# Side-chain replacements in a minibinder against ureidoglycolate hydrolase

The target was a ureidoglycolate hydrolase from Actinomycetota, and the sequence used may represent one domain of it.

Target sequence: MDKPFVLTATPLTASAWAPFGWLPVADTDSADANQGLEFAWSDPHLNVITHSADEISRVGQSLVCDRLYRHSTHTQALTPINVDSVLVVAPLSAEFSSPADREQLQAFFLPKFATVVLHAGTWHWGPFPLGAEPVNLLNLQGRGYERDNDCVDLSLATGPVEVSLPSP

Starting minibinder, 83 residues: SKSKFEILLQAFDKIADEIEDEENRANIKSALALLKQELKLDPDLADNPAAQAALDLIYEGLRAIVIDDDLYDEVVEEVEEEN

The target's site combined nonpolar strand residues, including Leu46, Val48, Leu138 and Leu140, with loops carrying Pro24 to Ala26, Ile81, Phe113 and the positively charged Lys112 and Arg143. The binder met it mainly through helices 2 and 4. All structures, and all verdicts on binding, came from computation rather than experiment.

## 1. L34A/A53V

The first candidate, L34A/A53V, was predicted to bind better than the starting design and became the current lead. On binder helix 4, Ala53 had touched only the target's Ala26, whereas the branched valine also reached Pro24, Val25 and Thr115. On helix 2, shortening Leu34 reduced its packing against target Val48 to a graze, and binder Asp21 lost its salt bridge to target Arg143. This comparison alone could not separate the two replacements.

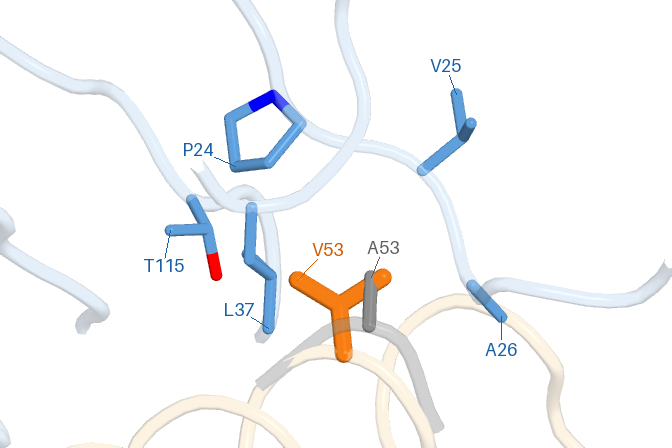
A53V beside target Pro24, Val25, Ala26 and Thr115, with the old side chain gray, the new one orange and target residues blue. Each close-up shows one of several predicted models, with close polar atoms joined by dashes; the text goes by what most predictions agree on, which may be fewer bonds.

## 2. L41K

L41K left predicted binding about the same and was not kept. Leu41, on binder helix 2, had no consistent target contact, and lysine only brushed the target's Glu133. The opposite charges formed no salt bridge.

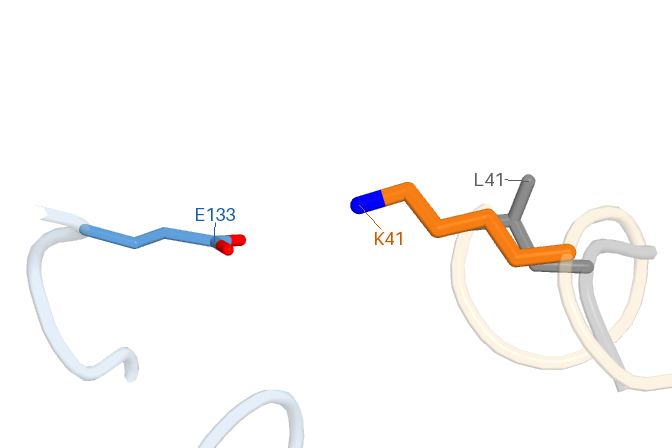
L41K with target Glu133.

## 3. I58V

With I58V, the candidate was predicted to bind about as well as the current lead, which stayed in place. Valine, one carbon smaller, preserved this helix 4 position's contact with target Leu138 but gave up Leu46, apparently at little cost.

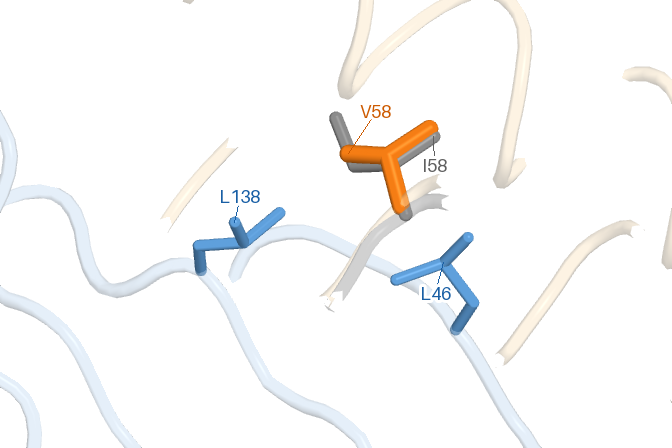
I58V with target Leu46 and Leu138.

## 4. N24V/A31G

The helix 2 pair N24V/A31G was predicted to bind worse and was dropped. Valine could not reproduce the hydrogen bond from binder Asn24 to target Arg143, while glycine, like alanine, only grazed target Val48 and Leu138. The binder also lost Glu23's salt bridge to Arg143 and Ile65's contact with target Pro44. Either the missing polar contacts or glycine's tendency to loosen helices could have been responsible.

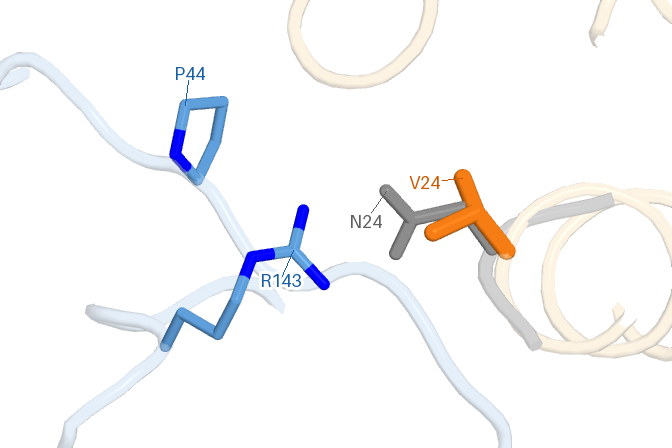
N24V with target Pro44 and Arg143.

## 5. A31N

A31N gave a candidate predicted to bind far worse, and it was discarded. Asparagine pressed against target Val48, which alanine had scarcely reached, but binder Asn27 and Gln52 lost their respective contacts with target Asn47 and Ala26. A larger, polar group probably fitted poorly against this nonpolar surface, where an amide would shed water without finding hydrogen-bond partners.

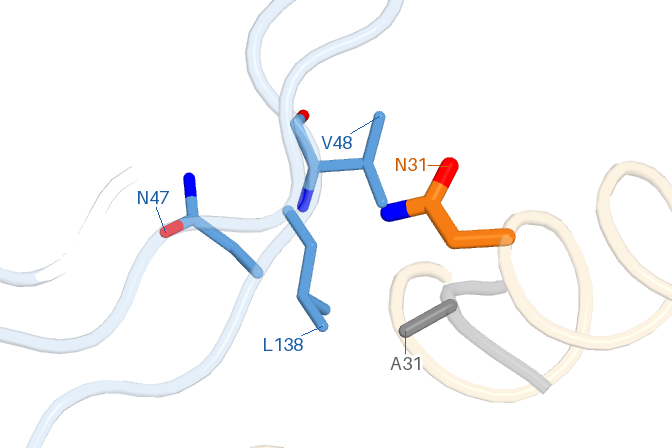
A31N with target Asn47, Val48 and Leu138.

## 6. E38I

Predicted binding was far worse with E38I, so glutamate stayed on helix 2. Isoleucine retained the contacts with target Ile81 and Asn82 and added Phe113. Binder Ala54, however, lost its own contact with Phe113, while binder Asp21 regained its salt bridge to target Arg143. Removing a negative charge near target Lys112 may have hurt, as may crowding around Phe113.

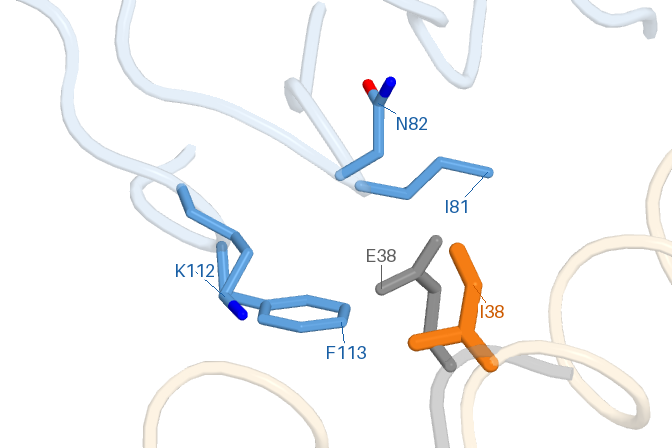
E38I with target Ile81, Asn82, Lys112 and Phe113.

## 7. E38D/L57F

E38D/L57F was predicted to bind worse and was set aside. Aspartate traded packing against target Ile81 and Asn82 for a salt bridge to Lys112. On helix 4, where Leu57 had rested on target Ala77, phenylalanine also reached Leu37, Leu46, Thr79, Leu138, Leu140 and others. The binder shifted, and its Glu23 and Asn24 lost their bonds to target Arg143. The ring may have been too bulky for the original placement, although neither replacement was tested alone.

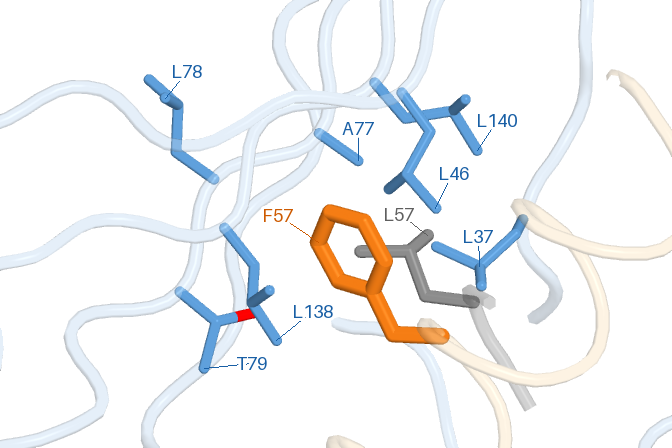
L57F with target Leu37, Leu46, Ala77, Thr79, Leu138 and Leu140.

## 8. E23V/L57I

E23V/L57I made no appreciable difference to predicted binding and was not adopted. Valine removed binder Glu23's salt bridge to target Arg143. Isoleucine at binder position 57 extended beyond target Ala77 to Leu37, Phe39, Thr115, Leu138 and Leu140. A loss and a gain may have cancelled, or both may have mattered little.

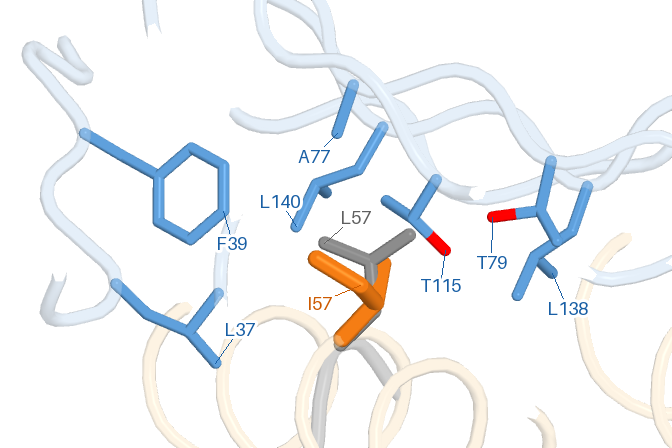
L57I with target Leu37, Phe39, Ala77, Thr115, Leu138 and Leu140.

## 9. V53I

The V53I candidate was predicted to bind much like the current lead, so valine remained. Both side chains covered target Pro24, Val25, Ala26 and Thr115. The extra carbon found no new partner, suggesting that valine already filled this patch adequately.

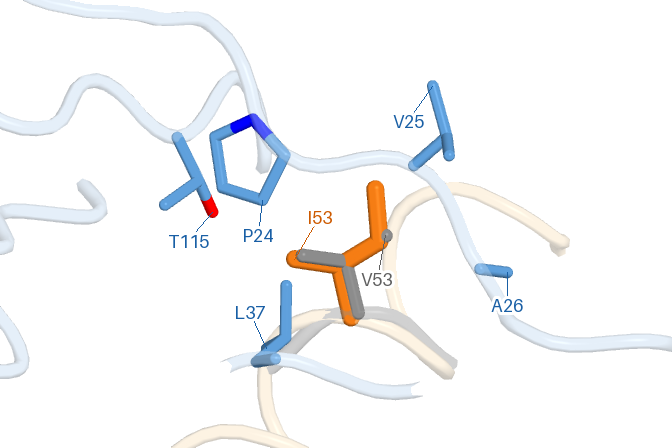
V53I with target Pro24, Val25, Ala26 and Thr115.

## 10. L35N/A51M

Predicted binding held roughly steady with L35N/A51M, which was not carried forward. On helix 2, Leu35's packing against target Ile81 and Phe113 faded to light contact with asparagine. On helix 4, methionine lay against Phe113 as Ala51 had. Elsewhere, binder Asp42 gained a salt bridge to target Lys112, while binder Glu23 and Ile65 parted from target Arg143 and Pro44, respectively. Opposing effects could have been hidden in this pair.

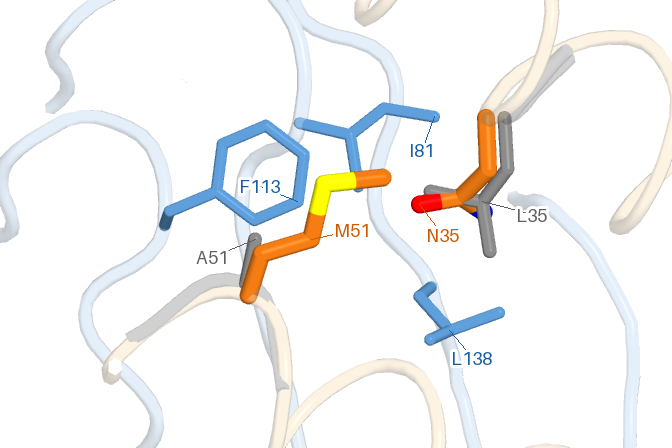
L35N/A51M with target Ile81, Phe113 and Leu138.

## 11. D56S

D56S was predicted to bind neither better nor worse, leaving the current lead unchanged. Asp56 on binder helix 4 had only skimmed target Ala26 and Asp27, and serine made no lasting contact. Binder Gln52 also lost touch with Ala26. Any relief of repulsion between the two aspartates brought no net benefit.

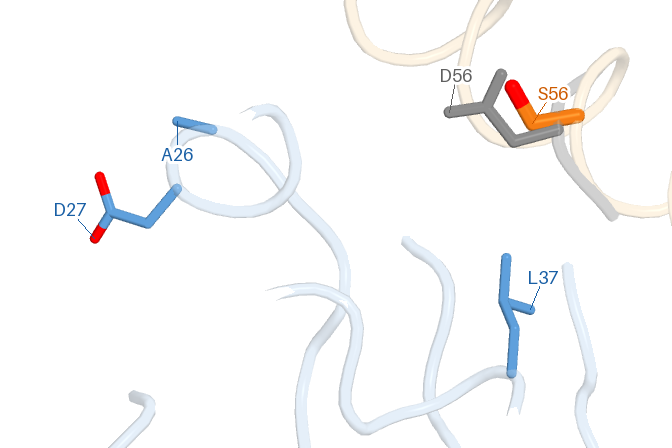
D56S with target Ala26, Asp27 and Leu37.

## 12. A34L

A34L, which restored the original leucine, was predicted to bind better, and this candidate became the current lead. Alanine had hardly reached target Val48 and Ile81, whereas leucine packed against both and against Asn136. Binder Glu38 gained contact with target Phe113, although the binder lost Glu23's salt bridge and Ile65's contact with target Pro44. Fuller nonpolar packing probably explained the gain, and the result implied that the first candidate had improved despite L34A.

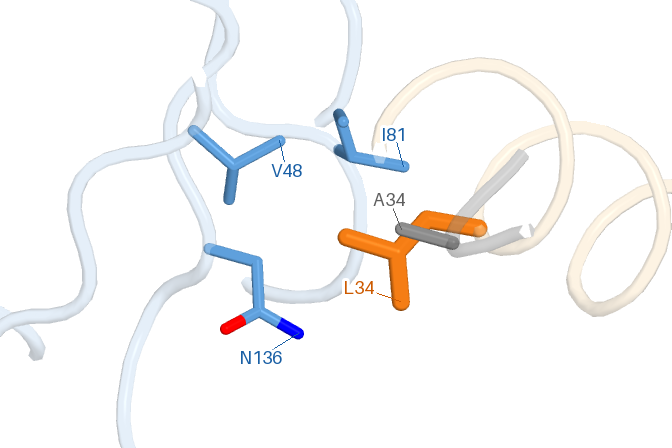
A34L with target Val48, Ile81 and Asn136.

## 13. R63E

With R63E on helix 4, the binder was predicted to bind worse, and arginine was retained. Neither side chain touched the target consistently, so the contacts did not explain the result. Reversing the charge might have affected longer-range electrostatics or the binder's own fold.

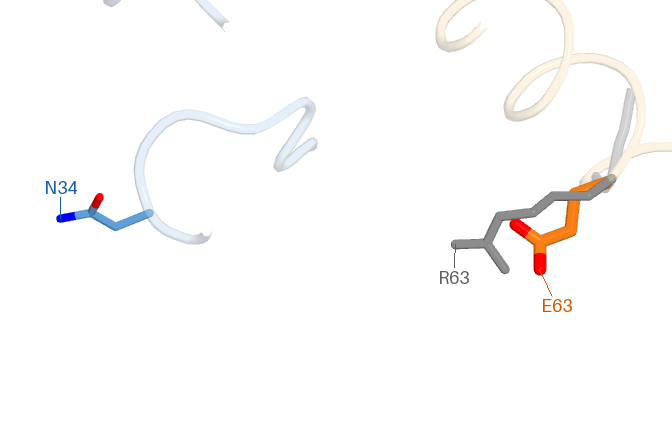
R63E with target Asn34.

## 14. I58L/A64M

The helix 4 pair I58L/A64M was predicted to bind worse and was not kept. Leucine touched target Leu46 and Leu138 just as isoleucine had, and methionine added target Trp41 to alanine's contact with Pro44. Binder Leu35 and Leu57 gained contacts, but binder Leu34 lost target Ile81 and binder Glu38 lost target Phe113. The altered shapes may have disturbed packing across the interface, with neither replacement singled out.

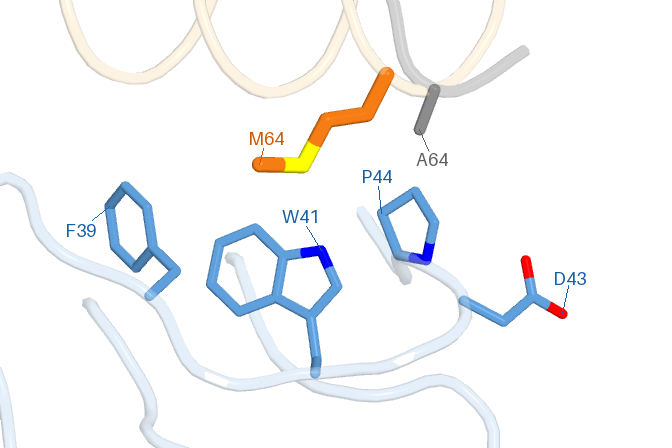
A64M with target Phe39, Trp41, Asp43 and Pro44.

## 15. E38M

E38M produced a candidate predicted to bind worse, so the current lead stood. Methionine preserved packing against target Ile81, Asn82 and Phe113, and binder Glu60 gained contact with target Leu37. The salt bridge that Glu38 made to target Lys112 in this lead was lost, however. Together with E38I, this suggested that nonpolar contact could not substitute for the charge.

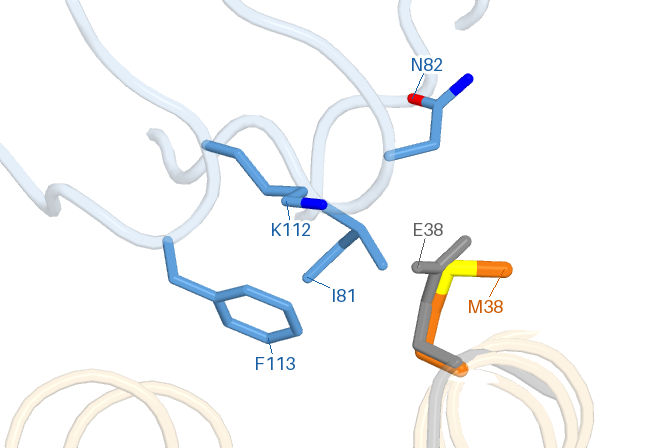
E38M with target Ile81, Asn82, Lys112 and Phe113.

## The best design

The best design overall was candidate 12: SKSKFEILLQAFDKIADEIEDEENRANIKSALALLKQELKLDPDLADNPAAQVALDLIYEGLRAIVIDDDLYDEVVEEVEEEN

It was predicted to bind far better than the start, with a confidently modelled interface. Because L34A had been reversed, A53V was the only remaining difference and could be credited with that improvement.

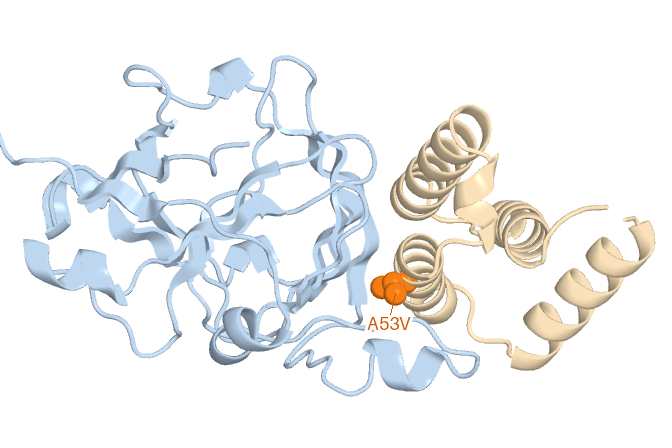
The final complex, with the target pale blue, the binder pale orange and the A53V side chain shown as orange spheres.

## What this target wants from a binder

The predictions favored medium-sized nonpolar side chains at two binder positions: valine or isoleucine at 53, against target Pro24 to Ala26 and Thr115, and leucine at 34, against target Val48, Ile81 and Asn136. At binder position 38 they favored glutamate, which could both pack against the target's loops and pair with Lys112.

Around these, binder Leu35, Leu45, Ala50, Ala51 and Ala54 surrounded target Phe113, and binder Ile28, Leu57 and Ile58 covered the nonpolar strands. The predictions also supported keeping the binder's small Ala31, its Arg63 and, less certainly, Asn24 with its hydrogen bond to target Arg143.

They disfavored asparagine at binder position 31, nonpolar replacements at 38 and glutamate at 63. Larger side chains at 57 and 64 were suspect too, though tested only in pairs. Several candidates gained contacts yet were predicted to bind worse, so added bulk appeared useful only where it suited the local shape and chemistry.